# Design review: an antibody Fv against a Lachnospiraceae DUF3343 domain-containing protein

Target sequence: MHQMDYYYILAFENTRDAMTALSLSREQIRALIMPIPSDISSGCGLALRFPDSTEEQILSFCQKLDFPCTLYKMVTAKVNGRRAVTKLFQQQHS

Starting heavy (HC) and light (LC) chains, each numbered sequentially: VH: EVQLQQSGAELVRPGALVKLSCKASGFIFTELFIHWVKQRPEQGLEWIGWIYAASGKTIYDPRFRGKASITADTSSNTAYLQLSSLTSEDAAVYYCATPKRGGGNRLEYWGQGTTLTVSA VL: DIQMTQSPSSLFASLGGKVTITCKASQDIQKFLAWFQHKPGKGPRLLIHYSKKLAPGIPSRFSGSGSGRDYSFSISNLEPEDIATYYCLQLFDYWTFGGGTKLEIK

Here is the predicted structure of the unmutated complex.
């Protein structure tokens, strides 16, 4: 039984927004800053991973951000060196 | 123009079930979180829960689990609040609300409200 | 879950005056707090978000402040249109409204 069949990854347009999101996550949701996986196309080299939260909890956190970001679900297993990626949520500038 | 249009007033019997609707226009519906809020004069505003329209994922306040069920229909751009096993405690005005498209901590757009009356 | 204590439950004030309403959270909510105006027959109207940021189109006579657990909302230069019930909303963990403050103007 796999405990971590997939990763939840939040990607940003720039480093400032990634660090702001990390700061806002404190005492609210466990988030780990990490280099963006090569499986995900992004304009920024940093992302947040949410290891211990449900999709609904992560979506609740995403609602609180007011800058562009995209939430992905990425399967942990690689097939031909790549992980399958599904976009779960996207927020753009107003 | 952006608008949340709610269904009309409902008069129902105790123990019945009702489904209230909230139609979104002027939005990209799949980008919306639709929140539901209950308003009773003596208890003020109570948050019920939200649905993310793209995935159907929901969160509820614990006090409304088992009472409320929130769904969305992307083909009609409509969110629904279903209330079951109705009692006099459920008589209220119900609002739908959404933050700005895809973001912000702001419930900026609100429907006009739907009055639910529960009568024997 | 987070409890919100809003004070006072009702107010009387004079035109042109100033009122202040407070909300206290049961824990640090990191400025994830909004203020709403609610009039009968209409949906609530967002006034302030993130403790002190005015929503679009809201006059500067409305203001908010606070951090941690303690938050304040003020209306200056009171006008007849300000007769309403006001609510705080925390959205740090779930969404919880304060009990509301009914403002009447004489």
């Amino acid at each position: 039984m796999h405990q971590m069949d997939y990763y939840y990854i939040l990607a940003f347009e720039n480093t400032r927004d990634a660090m702001t999101a990390l700061s806002l996550s404190r005492e609210q949701i466990r988030a780990l800053i990490m280099p963006i996986p090569s499986d995900i196309s992004s304009g920024c080299g940093l992302a947040l991973r949410f290891p211990d939260s449900t999709e609904e909890q992560i979506l609740s956190f995403c609602q609180k951000l007011d800058f562009p970001c995209t939430l992905y679900k990425m399967v942990t297993a690689k097939v031909n060196g790549r992980r399958a990626v599904t976009k779960l949520f996207q927020q753009q500038h107003s | 123009e952006v608008q949340l249009q709610q269904s009309g007033a409902e008069l129902v019997r105790p123990g019945a079930l009702v489904k209230l609707s909230c139609k979104a226009s002027g939005f990209i519906f799949t980008e919306l979180f639709i929140h539901w809020v209950k308003q009773r004069p003596e208890q003020g505003l109570e948050w019920i829960g939200w649905i993310y329209a793209a995935s159907g994922k929901t969160i509820y306040d614990p006090r409304f689990r088992g009472k409320a069920s929130i769904t969305a229909d992307t083909s009609s751009n409509t969110a629904y609040l279903q209330l079951s096993s109705l009692t006099s405690e459920d008589a209220a005005v119900y609002y739908c609300a959404t933050p700005k498209r895809g973001g912000g901590n702001r419930l900026e757009y609100w429907g006009q409200g739907t009055t639910l009356t529960v009568s024997a | 879950d987070i409890q919100m204590t809003q004070s006072p439950s009702s107010l009387f004030a004079s035109l042109g005056g100033k009122v202040t309403i407070t909300c206290k959270a049961s824990q640090d909510i990191q400025k994830f707090l909004a203020w709403f105006q609610h009039k009968p027959g209409k949906g609530p109207r967002l006034l302030i978000h993130y403790s002190k940021k005015l929503a679009p189109g809201i006059p500067s006579r409305f203001s908010g402040s606070g951090s941690g657990r303690d938050y304040s909302f003020s209306i200056s230069n009171l006008e007849p249109e300000d007769i309403a019930t006001y609510y705080c909303l925390q959205l740090f963990d779930y969404w919880t409204f304060g009990g509301g403050t009914k403002l009447e103007i004489k």

Nothing here was measured: all structures and outcomes are computational predictions.

## The loops around target Lys64

Round 1 put threonine in place of HC Ile28, isoleucine in place of HC Asn105 and leucine in place of LC Phe92. Ile28 had no lasting contact, while the other two hydrogen-bonded to target Lys64, and Phe92 also lay against target Gln28. The modelled interaction became much weaker, leaving no reliable pose to explain why.

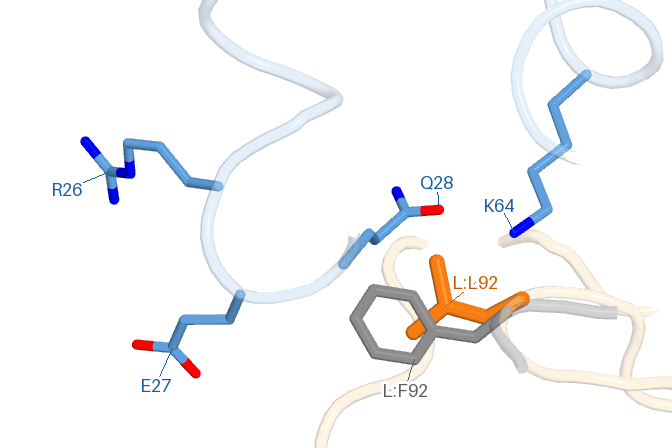
Leucine in place of LC Phe92 near target Gln28 and Lys64, with the old side chain gray, the new orange and target residues blue. Throughout, dashed lines are the polar contacts of just the one model drawn; a bond that most other predictions lack is treated as absent in the text.

Round 2 tried arginine, serine and leucine in place of HC Gly102, Gly103 and Asn105. Both glycines had grazed target Gln91, and Asn105 had held target Lys64. Predicted binding weakened sharply, and the Fv could not be placed with confidence. Losing adjacent glycines may have restricted the loop.

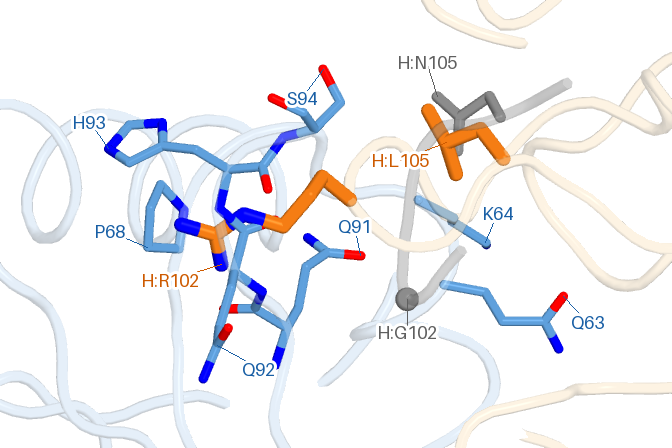
HC Leu105 and Arg102, overlaid on the reference pose near target Lys64 and Gln91.

## HC CDR2 and CDR3

Round 3 introduced serine in place of HC Lys57 and methionine in place of LC Phe92. Lys57 had touched target Glu55 and Leu59 and formed a salt bridge with Glu56; Phe92 had met target Gln28 and Lys64. The modelled interaction grew stronger, and this design replaced the start as the reference. Ser57 hydrogen-bonded to target Glu55, Met92 kept the old contacts, and HC Tyr52 gained a hydrogen bond to the target Leu88 backbone. A smaller residue may have let CDR2 settle, though neither mutation was tested alone.

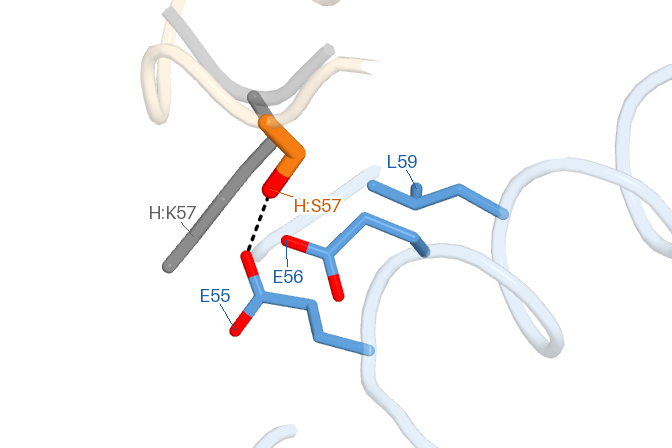
Serine in place of HC Lys57, beside target Glu55, Glu56 and Leu59.

Round 4 put threonine in place of HC Tyr52, which rested on target Leu59, Leu88 and Phe89, and arginine in place of HC Asn105, whose backbone bonded to target Gln63. The result was a much weaker modelled interaction. Arg105 gained a salt bridge with target Asp66, but Thr52 scarcely reached the hydrophobic patch and lost the Leu88 hydrogen bond, probably the greater effect.

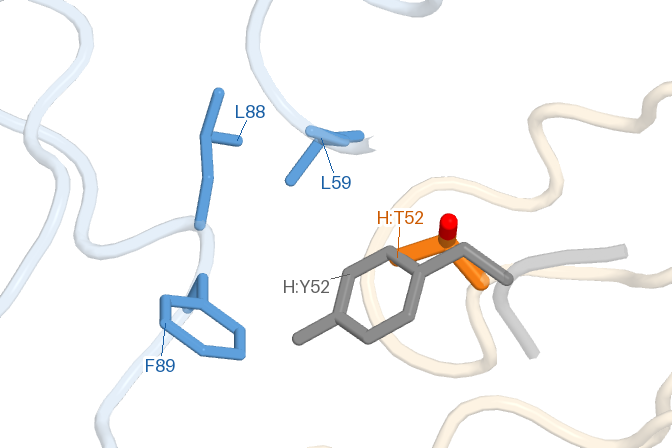
Threonine in place of HC Tyr52, facing target Leu59, Leu88 and Phe89.

Round 5 combined valine and tyrosine in place of HC Lys100 and Gly103 with isoleucine in place of LC Met92. Lys100 had no stable partner, Gly103 brushed target Gln63 and Gln91, and Met92 engaged target Gln28 and Lys64. The modelled interaction weakened. Ile92 preserved its position's contacts and Tyr103 reached target Asp66 and His93. However, LC Lys53 lost a salt bridge to Asp66 and LC Phe32 left target Lys64, which may explain the decline.

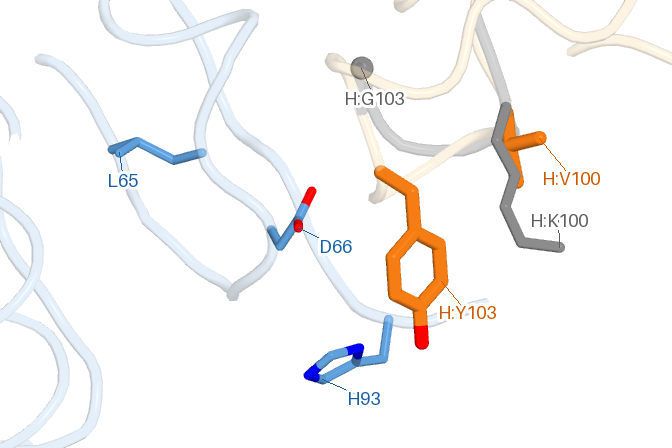
HC Tyr103 and Val100 with target Asp66 and His93, the reference overlaid on the new pose.

In round 6, arginine, aspartate and glutamine stood in place of HC Tyr52, Gly102 and Gly104. The tyrosine had covered the hydrophobic patch, and both glycines had skimmed target Gln91. Computed binding was far weaker. No dependable pose emerged, but removing the Tyr52 ring was again a plausible cause.

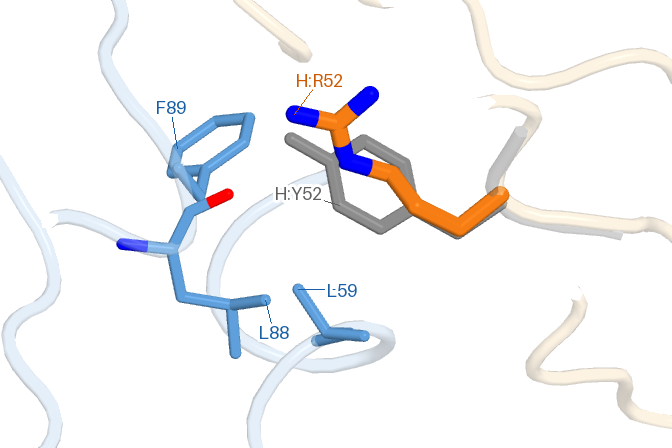
Arginine in place of HC Tyr52, overlaid on the reference pose by target Leu59, Leu88 and Phe89.

## The aromatic core and its neighbours

Round 7 put leucine in place of both HC Phe33 and Gly102, asparagine in place of HC Ser55 and arginine in place of HC Gly103. Phe33 had pressed against target Leu59, Gln63 and Phe89; the others made only glancing contacts. The modelled interaction weakened greatly. Without a trustworthy pose, lost aromatic packing was only a possible reason.

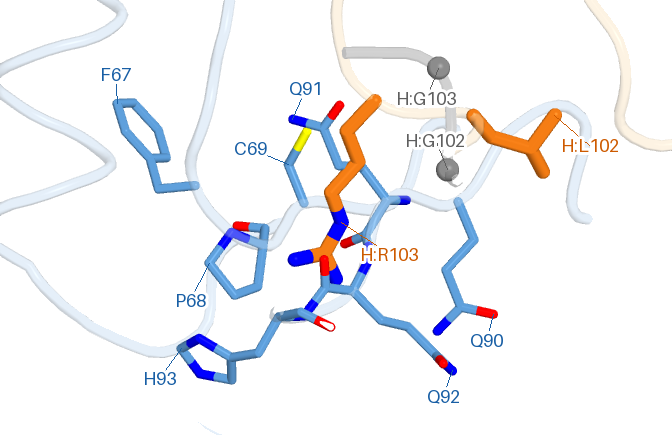
HC Leu102 and Arg103, overlaid on the reference pose near target Pro68 and Gln91.

Round 8 tested glutamine, asparagine and histidine in place of HC Trp50, Ser57 and Arg101. On the target, Trp50 had covered Leu59 and Ser60, Ser57 had bonded to Glu55, and Arg101 had grazed Ser94. A much weaker predicted interaction followed, with the pose uncertain. Glutamine may have been a poor substitute for the broad indole against the helix.

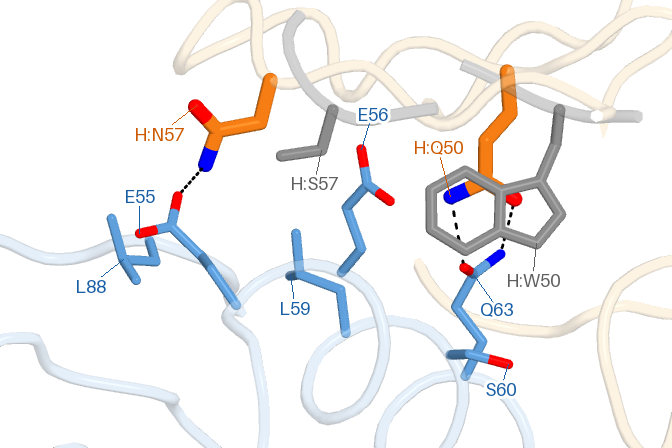
HC Gln50 and Asn57 near target Glu55, Leu59 and Ser60.

Round 9 paired serine in place of HC Gly102 with glutamate in place of LC Leu91, residues that had lightly touched target Gln91 and Lys64, respectively. The modelled interaction got far weaker. Ser102 brushed target His93 and Ser94, and Glu91 formed no salt bridge with Lys64, so an uncompensated charge may have been costly.

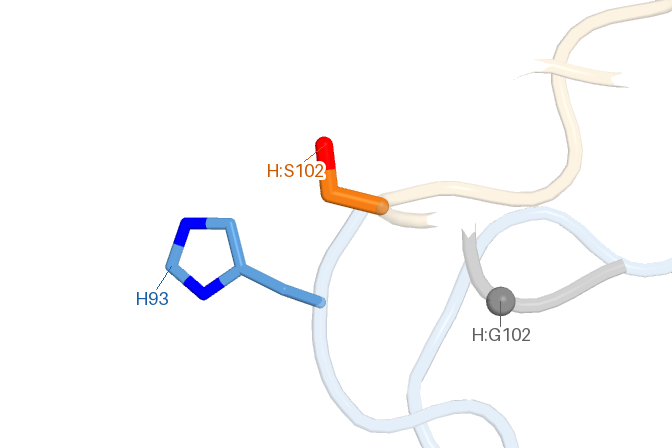
Serine in place of HC Gly102 near target His93, the reference overlaid on the new pose.

Round 10 used alanine and serine in place of HC Thr58 and Pro99, marginal contacts of target Glu56 and Gln63, respectively. Predicted binding weakened markedly. Ala58 still grazed Glu56 and Ser99 had no lasting contact, changes too small to explain the result.

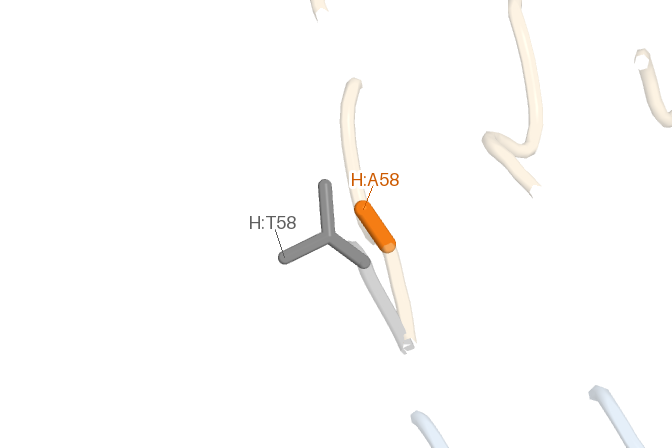
Alanine in place of HC Thr58, with no target residue near enough to draw.

Round 11 brought isoleucine, arginine and tyrosine in place of HC Phe33, Ser57 and Lys100, plus asparagine in place of LC Asp28. Only Phe33, on target Leu59, Gln63 and Phe89, and Ser57, on target Glu55 and Glu56, had steady contacts. The modelled interaction came out weaker. Ile33 retained only Phe89, HC His35 lost its hydrogen bond to Gln63, and HC Tyr52 left Leu59. New salt bridges, from Arg57 to Glu55 and HC Arg65 to Glu56, apparently could not compensate.

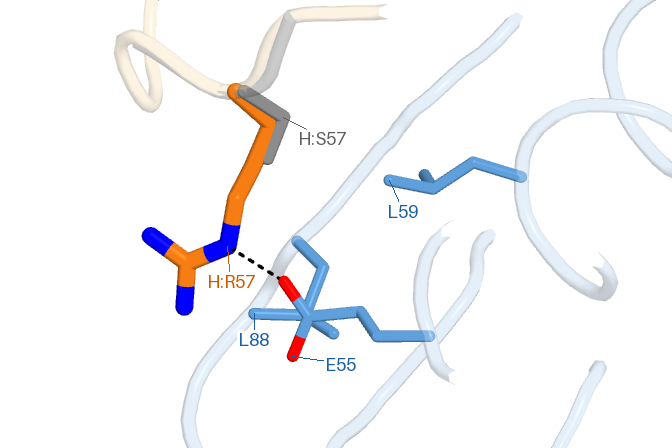
Arginine in place of HC Ser57 near target Glu55 and Leu59, the reference overlaid on the new pose.

Round 12 put histidine in place of that same HC Phe33 and tyrosine in place of LC Leu91, which skimmed target Lys64. The computed interaction was much weaker. Tyr91 packed against Lys64, but His33 kept only target Phe89, and HC His35, Trp50 and Tyr52 all lost helix contacts, as in round 11. This suggested that Phe33 helped seat its neighbours.

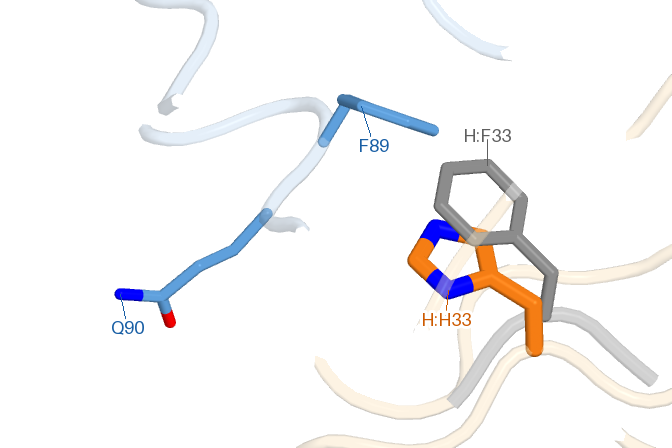
Histidine in place of HC Phe33 near target Phe89 and Gln90, the reference overlaid on the new pose.

## The rim of the interface

Round 13 tried isoleucine in place of HC Ser57, with leucine and phenylalanine in place of LC Met92 and Trp95. On the target, Ser57 had bonded to Glu55, Met92 had met Gln28 and Lys64, and Trp95 had brushed Gln63. Modelled binding weakened. Leu92 kept the same contacts, Phe95 made no steady ones, and Ile57 lay against target Glu56 and Leu59. The missing Glu55 hydrogen bond may have contributed.

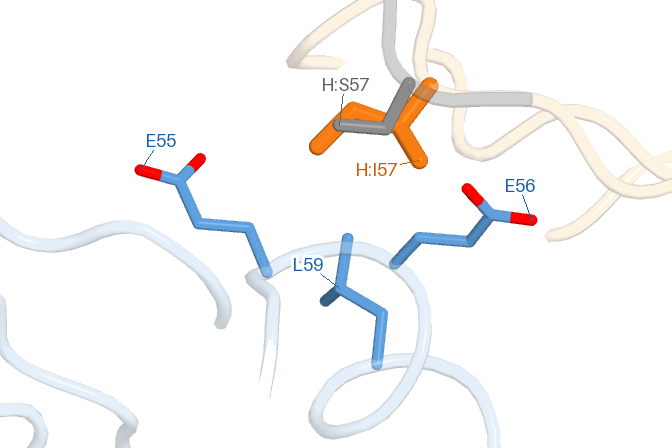
Isoleucine in place of HC Ser57, beside target Glu55, Glu56 and Leu59.

Round 14 put glycine and tyrosine in place of HC Glu31 and Gly103, and lysine and isoleucine in place of LC Gln30 and Met92. Glu31 had no stable partner, Gly103 grazed target Gln63 and Gln91, Gln30 grazed target Leu24, Glu27 and Gln28, and Met92 held target Gln28 and Lys64. The modelled interaction strengthened, and all four mutations entered the reference.

Tyr103 packed against target Asp66 and Gln91 and hydrogen-bonded to Gln91 and Gln92, while Lys30 formed a salt bridge with target Glu27. Since Tyr103 and Ile92 also appeared in round 5, the difference probably lay in Lys30, Gly31 or keeping HC Lys100, each of which left the Fv more positive.

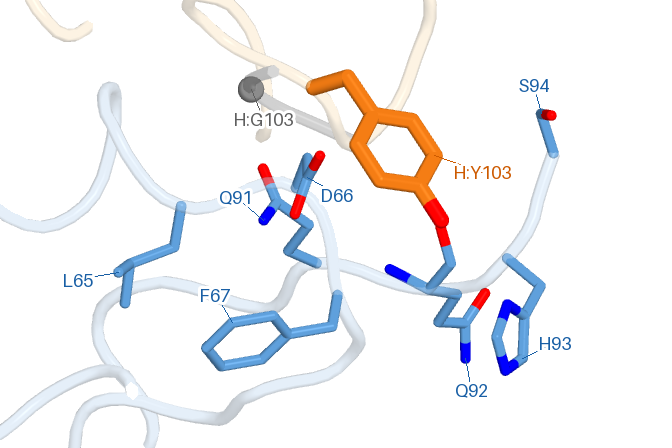
Tyrosine in place of HC Gly103, among target Asp66, Gln91 and Gln92.

Round 15 set serine, tyrosine and aspartate in place of HC Ala54, Ser55 and Gly104. Ser55 had hydrogen-bonded to target Glu55, Ala54 had skimmed target Leu88, and Gly104 had brushed target Gln63 and Gln91. The predicted interaction became far weaker, with no reliable pose. Larger side chains may have crowded these positions.

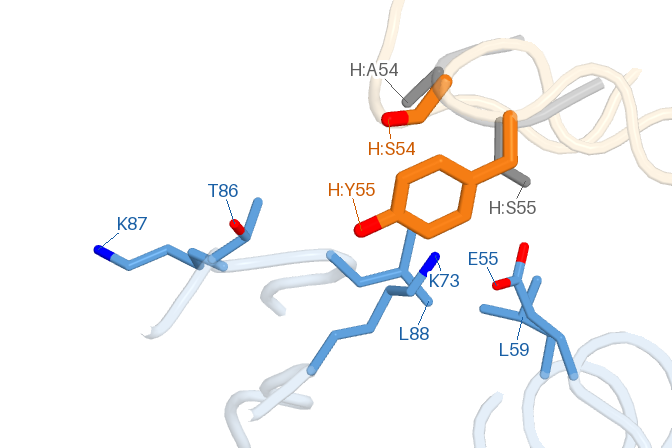
HC Tyr55 and Ser54, overlaid on the reference pose near target Glu55 and Leu88.

Round 16 combined serine and leucine in place of HC Gly102 and Asn105 with alanine in place of LC Leu91. Gly102 had grazed target Gln91 and Gln92, Asn105 had shared a backbone hydrogen bond with target Gln63, and Leu91 had brushed target Lys64. The modelled interaction got stronger, making this the reference.

Ser102 reached target Phe89 and LC Ile92 gained packing against Lys64, which Ala91 still only grazed. Leu105 had no lasting contact. Ser102 and Leu105 had each appeared in much weaker predictions, so their companions, such as LC Glu91 in round 9, may have caused those losses.

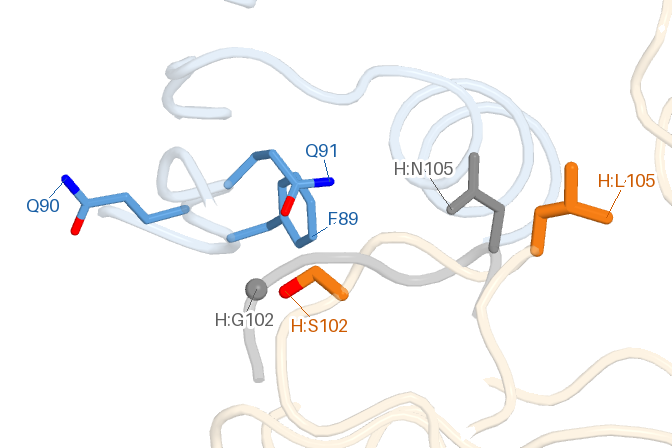
HC Ser102 and Leu105 with target Phe89 and Gln91, the previous reference overlaid on the new pose.

## The whole interface

The round 16 design was the best overall, carrying the mutations of rounds 3, 14 and 16, with isoleucine superseding methionine at LC 92. Its interface was confidently predicted, and its modelled interaction was far stronger than the start's.

Final sequences: VH: EVQLQQSGAELVRPGALVKLSCKASGFIFTGLFIHWVKQRPEQGLEWIGWIYAASGSTIYDPRFRGKASITADTSSNTAYLQLSSLTSEDAAVYYCATPKRSYGLRLEYWGQGTTLTVSA VL: DIQMTQSPSSLFASLGGKVTITCKASQDIKKFLAWFQHKPGKGPRLLIHYSKKLAPGIPSRFSGSGSGRDYSFSISNLEPEDIATYYCLQAIDYWTFGGGTKLEIK

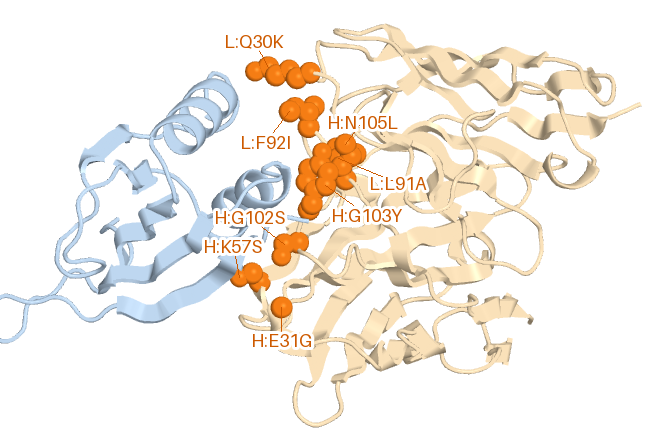
The final complex, with the target pale blue, the Fv pale orange and side chains that differ from the start as orange spheres.

The predictions favored an aromatic core of HC Phe33, Trp50 and Tyr52 over target Leu59, Ser60, Gln63, Leu88 and Phe89, with small hydrogen-bonding serines at HC 55 and 57 facing target Glu55. Around target Lys64, they favored hydrophobic packing from LC Phe32, LC Ile92 and, in the right company, HC Tyr103. The preferred combinations also had lysine at LC 30, small residues at HC 102 and LC 91, and HC Gly104 bonded to the target Gln63 backbone.

They disfavored designs that replaced a core aromatic, enlarged HC Ser55 or Gly104, or put an acid at LC 91, and added salt bridges did not rescue lost core packing. Every round changed several residues, so these single-position preferences remained inferences.